Biochemist: The site on this Halomonas response regulator receiver protein mixes greasy side chains with acidic and basic ones. How does a small helical binder cover the first kind while satisfying the second?

The target is MASNRSDVSVFVVDDDASVRRSLLRLLGAAGFQVAVFDAPDHFLDAVRFNKTDSCCLLLDITMPGSSGLLTIERMRQRGIDIPVIALSATDDELTRRMAKRRGAKLFFSKPVDDKALLDAIEWVTALNQNDG

The starting minibinder is NELSEGELARIRRAKKRAIREGKREVAKASTPKAKLRRVNRVLAKAGLDNEDKFQLQRRFKRYIAAQ

Computed backbone of the complex, before any changes:
């Protein structure tokens, strides 16, 4: 269990460069270790099976071709057990339900409030919230 | 599909119980970190989905900060 933010790795998959830049800046300044990817395959190729215990994925599920939701399934098939926070350009109930059914821990429509996002990362990684 | 009236009532009762129990647990600890840890244990057992638990946890963060 991580006890400070510098032990937490946050992966970001979003095809929007401005979103990647903004999240890199926000999360880096907040003290997290951050890696950004412009496509699911780049993330999946880079992630090693023995990644840290304290990590999460911010995943844009509205990328073209349903590639975001497919990413969650591909992670399961490969045994990648990283908690997923789904980000969506749309706030439609079907997309939210599909993301949660696939195993996303939380779902937000973009733009996401900065404090809510930082709280969500701490929540899904159990940062400073377990007493051991 | 929309939740039934019965399911909504169950969720409301579970939230009320979690809030009541969480406040009791906050009172048992002296530091904000210890207060939040106790609250998280209540939420883990609350019979709520992840979204509701997360929103209550954020509510408790504000409650603890106001103490």

Structural biologist: Mostly with its third helix. Every structure and binding effect here is predicted by computation, not measured.

Biochemist: The first trial is R58N. The binder's Arg58, on helix 3, lies against the target's Ala116 and Asp119 and forms a salt bridge with the latter. Does this impair binding?

Structural biologist: Yes, predicted binding is severely impaired, and no reliable complex emerges. Asparagine probably lacks both the reach and the charge to pair with Asp119.

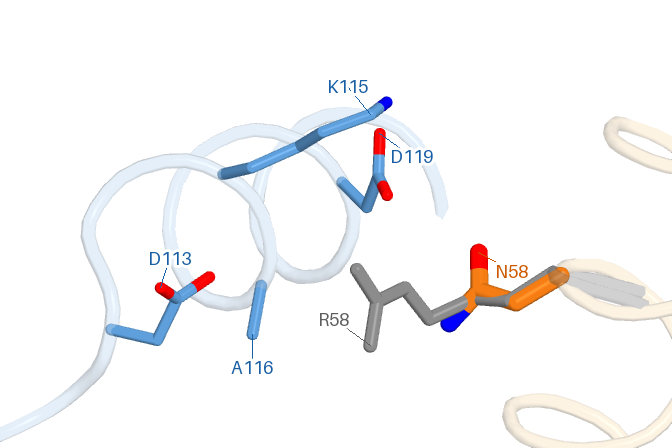
R58N overlaid on the earlier pose near Ala116 and Asp119, with the old side chain gray, the new one orange and target residues blue. Throughout, dashed lines are the polar contacts of just the one model drawn; the text counts only contacts that most of the models share.

Biochemist: R58P replaces the same arginine, alongside R41I at a helix 2 position with no lasting target contact. Better or worse than the start?

Structural biologist: Far worse in the prediction, with no dependable placement. Proline removes the charge and may distort the helix, though the mutations cannot be separated.

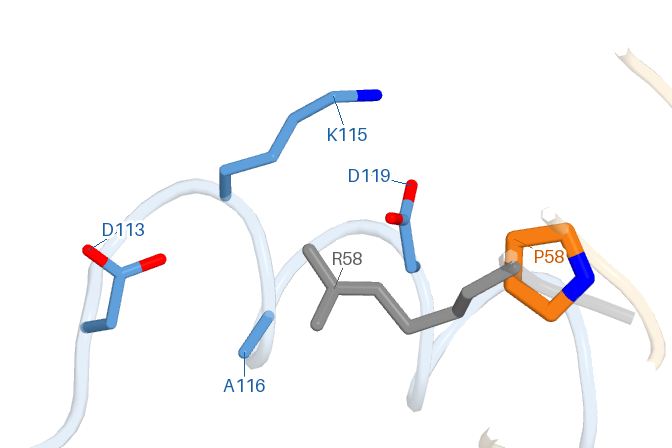
R58P near the target's Ala116 and Asp119.

Biochemist: In K53R, the helix 3 lysine being replaced rests on the target's Trp123. Does binding rise?

Structural biologist: Yes, predicted binding rises, and this becomes the current lead. Arg53 still rests on Trp123, while the binder's Asn50 gains contact with that ring and a hydrogen bond to the target's Lys105 backbone. The flat guanidinium group may help seat the helix.

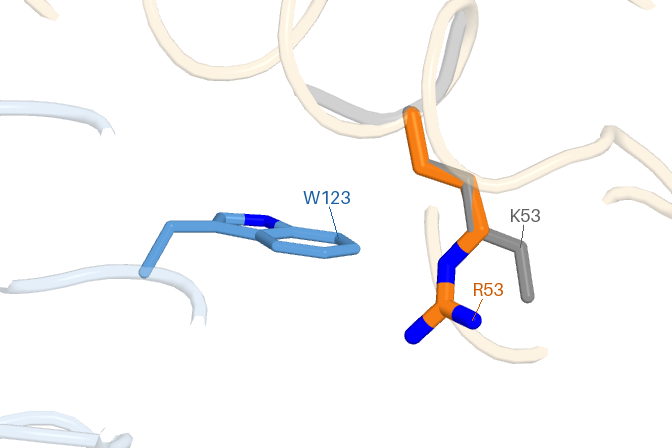
K53R beside the target's Trp123.

Biochemist: Phe54, on helix 3, nestles among the target's Leu106, Phe108, Asp119, Ala120 and Trp123. Does F54L impair binding?

Structural biologist: Yes, drastically, and the model finds no convincing pose. Leucine is hydrophobic too, but probably too small to fill this pocket.

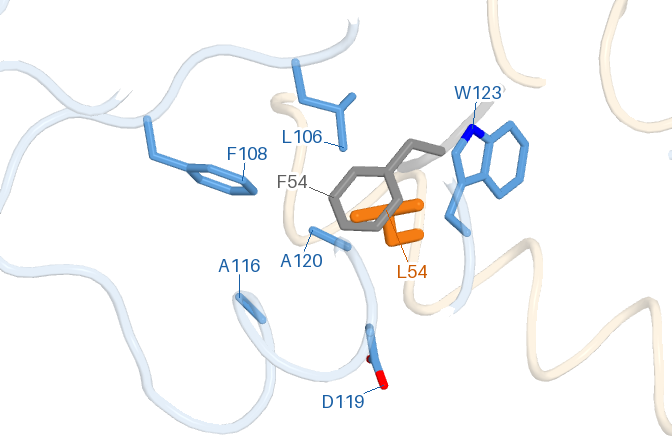
F54L among the target's Leu106, Phe108, Ala120 and Trp123.

Biochemist: F54H comes with D49S, which replaces a loop aspartate paired with the target's Lys100. Better or worse than the current lead?

Structural biologist: Much worse, as modelled, with the binder's position uncertain. Histidine's smaller, polar ring plausibly suits the greasy pocket poorly, but the serine may also contribute.

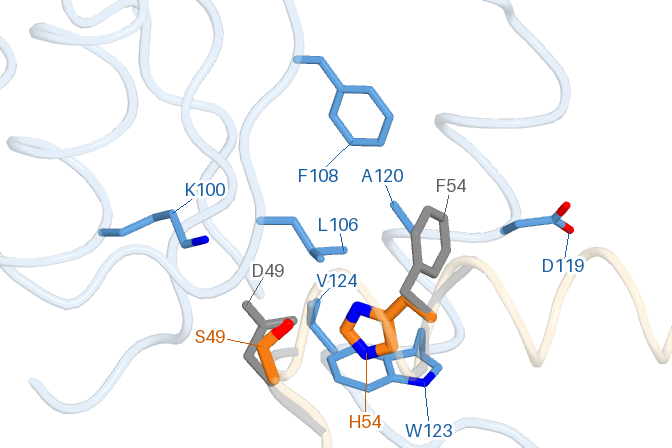
F54H and D49S overlaid on the earlier pose near the target's Lys100, Phe108 and Trp123.

Biochemist: F54M changes that pocket residue together with N40L, where the helix 2 asparagine only grazes the target's Gln129. Does binding rise?

Structural biologist: No, computed binding falls steeply, without a trustworthy pose. Flexible methionine may be a poor substitute for a broad, rigid ring, though Leu40's share is unknown.

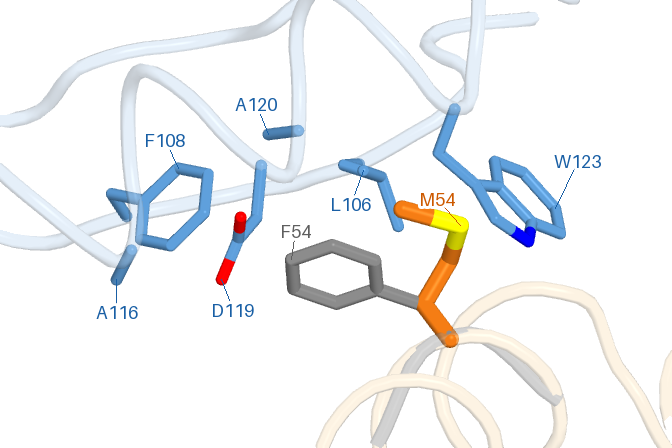
F54M overlaid on the earlier pose near the target's Leu106, Phe108 and Trp123.

Biochemist: Ala44, on helix 2, makes no regular contact with the target. Does A44R impair binding?

Structural biologist: No, predicted binding is left about as it was, and the current lead stays. Arg44 forms a salt bridge with the target's Asp131, but an exposed pair on a chain's tail may be worth little.

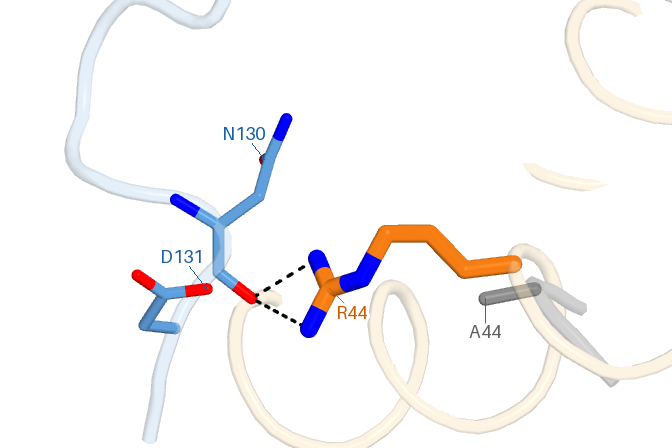
A44R near the target's Asn130 and Asp131.

Biochemist: Now A44R is combined with P32A, also on helix 2 and also without a lasting contact. Better or worse?

Structural biologist: Better, by prediction, and both mutations enter the current lead. Arg44 again pairs with Asp131, and Ala32 makes no steady contact. The binder's Glu51 gains salt bridges to the target's Arg96 and Lys100, and Asn50 trades packing against Trp123 for a hydrogen bond. Since A44R alone changed little, P32A seems to matter, perhaps indirectly or only in combination.

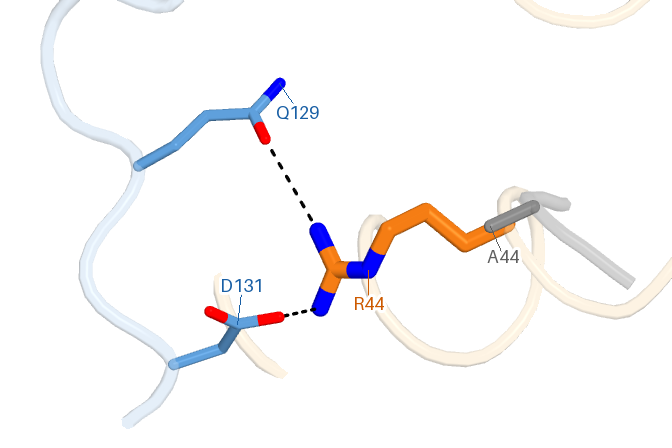
A44R near the target's Gln129 and Asp131.

Biochemist: Glu2, in the binder's opening loop, just brushes the target's Arg97. Does binding rise with E2F?

Structural biologist: No, it is predicted to fall. Phe2 also just brushes Arg97, while Glu51 loses its bridge to Lys100 and Asn50 reverts to packing. Removing an acid near this basic patch may cost attraction, but the local contacts explain little.

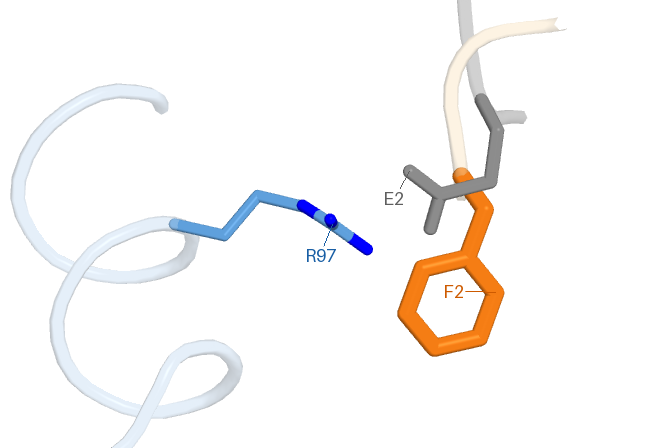
E2F near the target's Arg97.

Biochemist: Glu51, on helix 3, bridges the target's Arg96 and Lys100 and leans on Leu106. Does E51F impair binding?

Structural biologist: Yes, heavily, in the model. Phe51 keeps the Leu106 contact but forms neither salt bridge, and Asn50 loses its hydrogen bond to Trp123. Hydrophobic bulk apparently cannot replace the charge pairing.

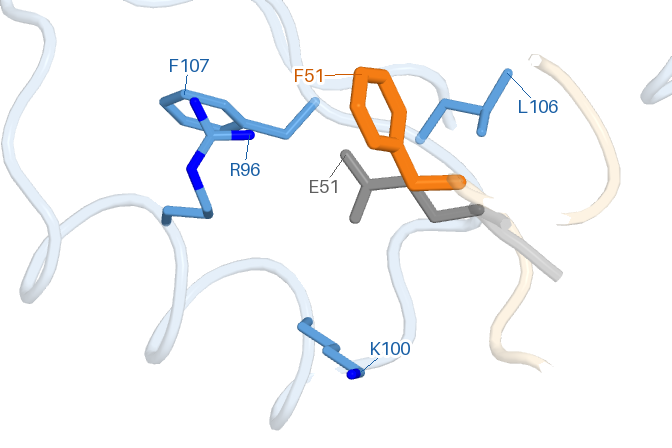
E51F near the target's Arg96, Lys100 and Leu106.

Biochemist: Gln57, on helix 3, lies against the target's Trp123. Would Q57Y bind better or worse?

Structural biologist: Far better, the prediction says, so it joins the current lead. Tyr57 packs against Trp123 and the target's Glu122, and hydrogen-bonds to that glutamate. The binder's Asn40 takes over from Asn50 in hydrogen-bonding to Trp123, and its Lys33 bonds to the target's Ser3. A ring tipped with a hydroxyl seems well matched to a tryptophan beside an acid.

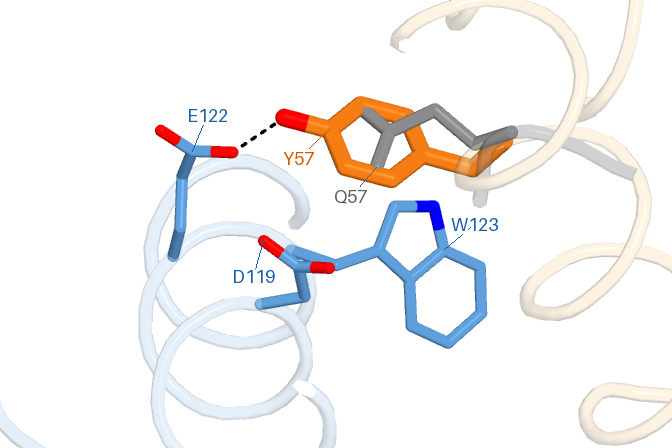
Q57Y beside the target's Glu122 and Trp123.

Biochemist: R53K restores lysine where the binder's arginine rests on Trp123. Does binding rise?

Structural biologist: No, predicted binding stays flat, and Arg53 is kept. Lysine covers the ring too, although the Lys33 bond to Ser3 disappears. Arginine's earlier advantage may depend on its surroundings, which now include Tyr57.

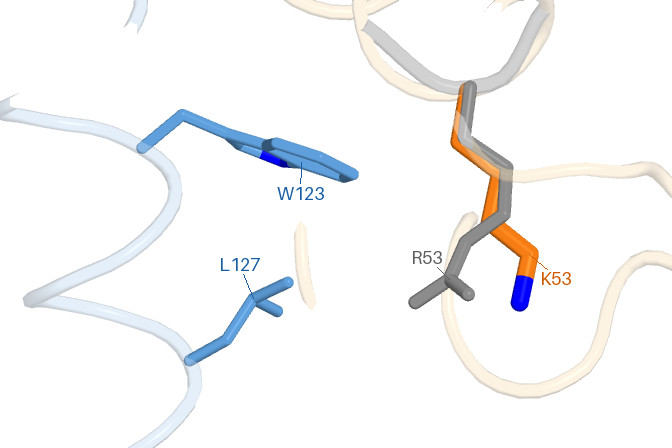
R53K near the target's Trp123 and Leu127.

Biochemist: Arg37, on helix 2, touches the target's Asp131 in a salt bridge. Does reversing its charge with R37E impair binding?

Structural biologist: No, modelled binding is essentially intact, and the current lead stands. Glu37 has no steady partner, and the Ser3 bond is lost as well, so both peripheral contacts look dispensable.

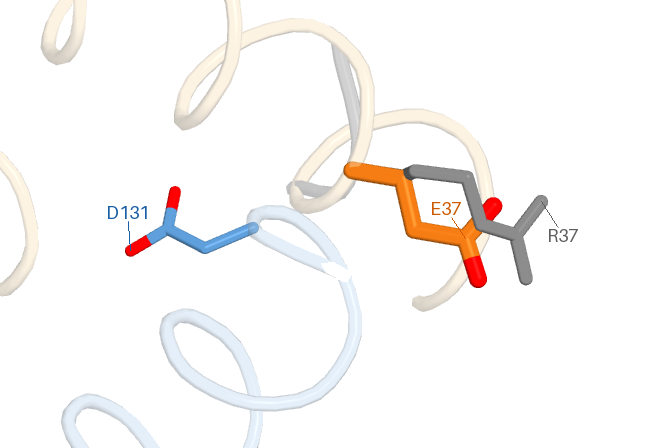
R37E near the target's Asp131.

Biochemist: D49Q neutralizes the loop aspartate that pairs with the target's Lys100. Better or worse?

Structural biologist: Neither; the prediction is about the same, so Asp49 stays. Gln49 hydrogen-bonds to Lys100, suggesting that a neutral partner suffices if it can reach.

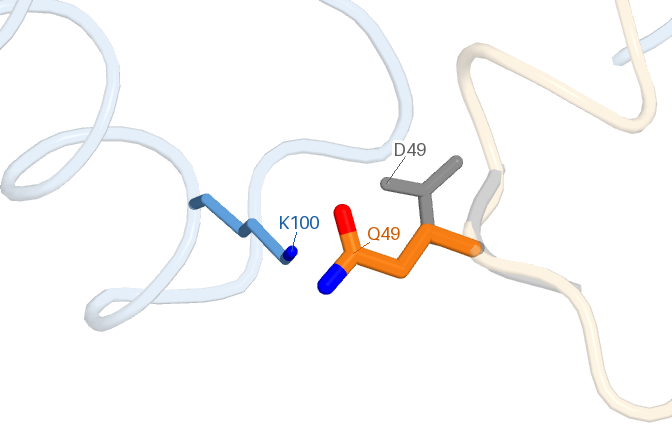
D49Q beside the target's Lys100.

Biochemist: Asn50, on helix 3, hydrogen-bonds to the target's Lys105 backbone and touches Trp123. Does binding rise with N50Y?

Structural biologist: No, computed binding falls. Tyr50 spreads across the target's Lys105, Leu106, Trp123 and Val124 and hydrogen-bonds to Trp123, but the backbone bond goes. So do Asn40's bond to Trp123 and Tyr57's packing against Glu122. The bulky ring may nudge its neighbours out of place.

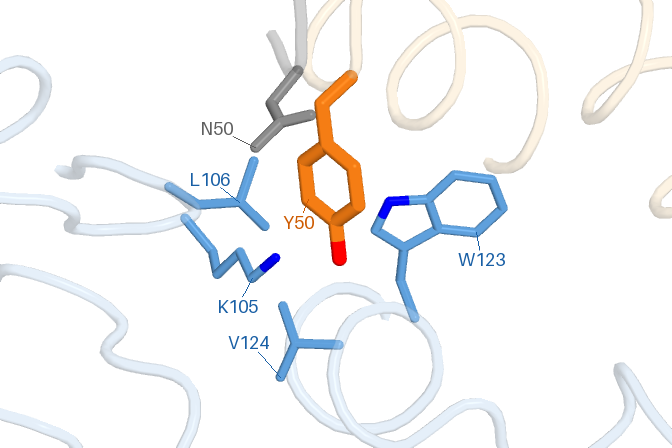
N50Y among the target's Lys105, Leu106, Trp123 and Val124.

Biochemist: D49N and R58H together replace the binder's salt-bridge partners for Lys100 and Asp119. Is binding impaired?

Structural biologist: Yes, the predicted loss is large. Asn49 makes no lasting contact, while His58 touches the target's Lys115 and Ala116 and offers Asp119 a hydrogen bond instead of a salt bridge. The binder's Lys61 also sits near the target's like-charged Arg5. Given R58N, I suspect the missing arginine, though neither mutation is isolated.

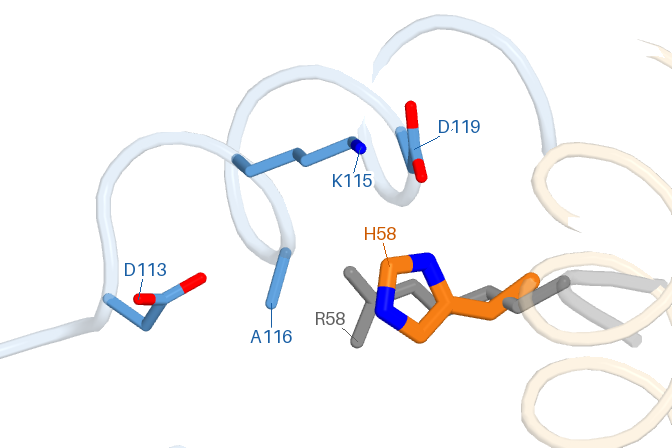
R58H near the target's Lys115, Ala116 and Asp119.

Biochemist: Y57H replaces the tyrosine that engages the target's Glu122 and Trp123. Better or worse than the current lead?

Structural biologist: Worse, as predicted. His57 still meets Trp123 but loses Glu122, and Asn40's hydrogen bond goes too. Like the original glutamine, histidine is probably too short to serve both target residues.

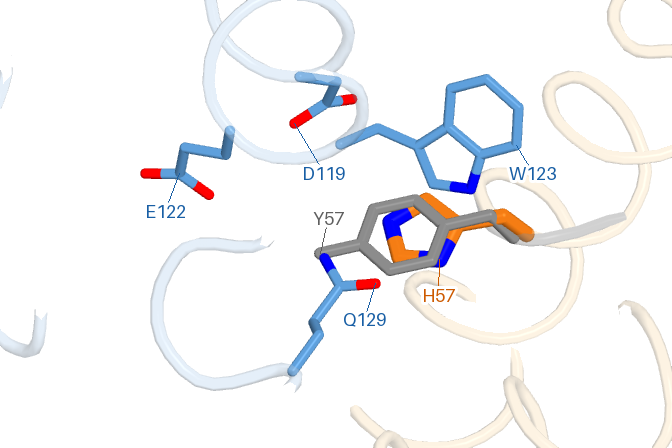
Y57H near the target's Glu122 and Trp123.

Biochemist: E51Y accompanies F54L. The binder's Glu51 now pairs with the target's Arg96, and Phe54 fills its usual pocket. Does binding rise?

Structural biologist: No, predicted binding falls. Tyr51 gives up the salt bridge and merely skims Leu106. Leu54 retains the target's Leu106, Ala120 and Trp123 but loses Phe108 and Asp119. Either change could be responsible. Unlike the earlier F54L variant, this one holds a pose, perhaps helped by Tyr57.

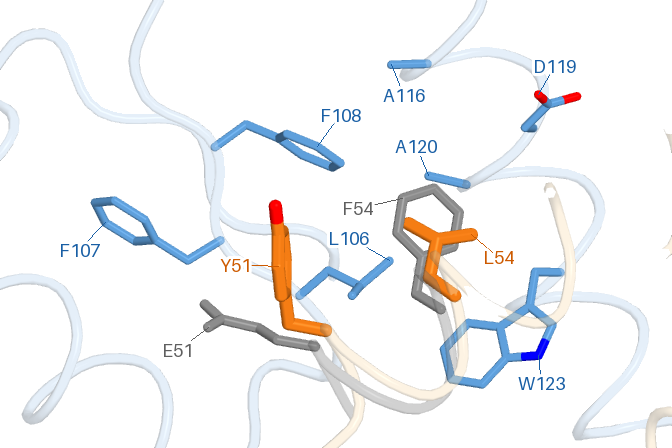
F54L and E51Y near the target's Leu106, Phe108 and Trp123.

Biochemist: Which design comes out best overall?

Structural biologist: The one carrying P32A, A44R, K53R and Q57Y. It has a confidently modelled interface and far better predicted binding than the start.

Its sequence is NELSEGELARIRRAKKRAIREGKREVAKASTAKAKLRRVNRVLRKAGLDNEDRFQLYRRFKRYIAAQ

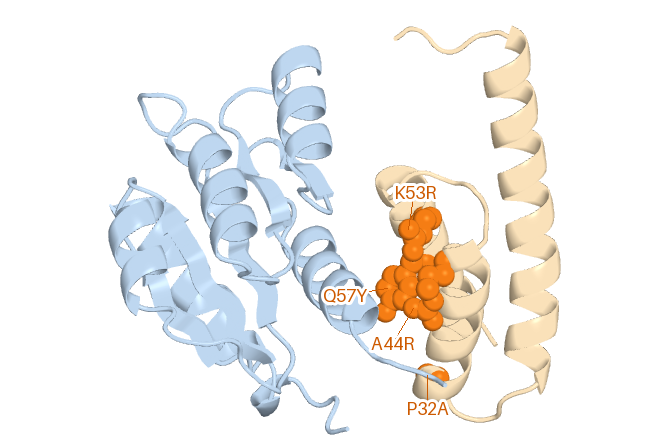
The final complex, with the target pale blue, the binder pale orange and side chains that differ from the start as orange spheres.

Biochemist: So what does this target want from a binder?

Structural biologist: The predictions favor an interface carried by helix 3. They put phenylalanine at binder position 54, in the pocket lined by the target's Leu106, Phe108, Ala120 and Trp123, and tyrosine at 57, spanning Trp123 and Glu122. Position 58 wants arginine for the target's Asp119, and 51 an acid facing Arg96 and Lys100. The binder's Lys61 also pairs with Asp119 and Glu122, though it is never varied.

At 50, the compact asparagine that bonds to the target's backbone is preferred. Position 53 accepts arginine or lysine, and 49 aspartate or glutamine, while salt bridges to the target's tail add little. The predictions argue against smaller or more flexible residues at 54, histidine at 57, losing the long cation at 58, and aromatic rings at 2, 50 or 51, even where a ring touches more of the target.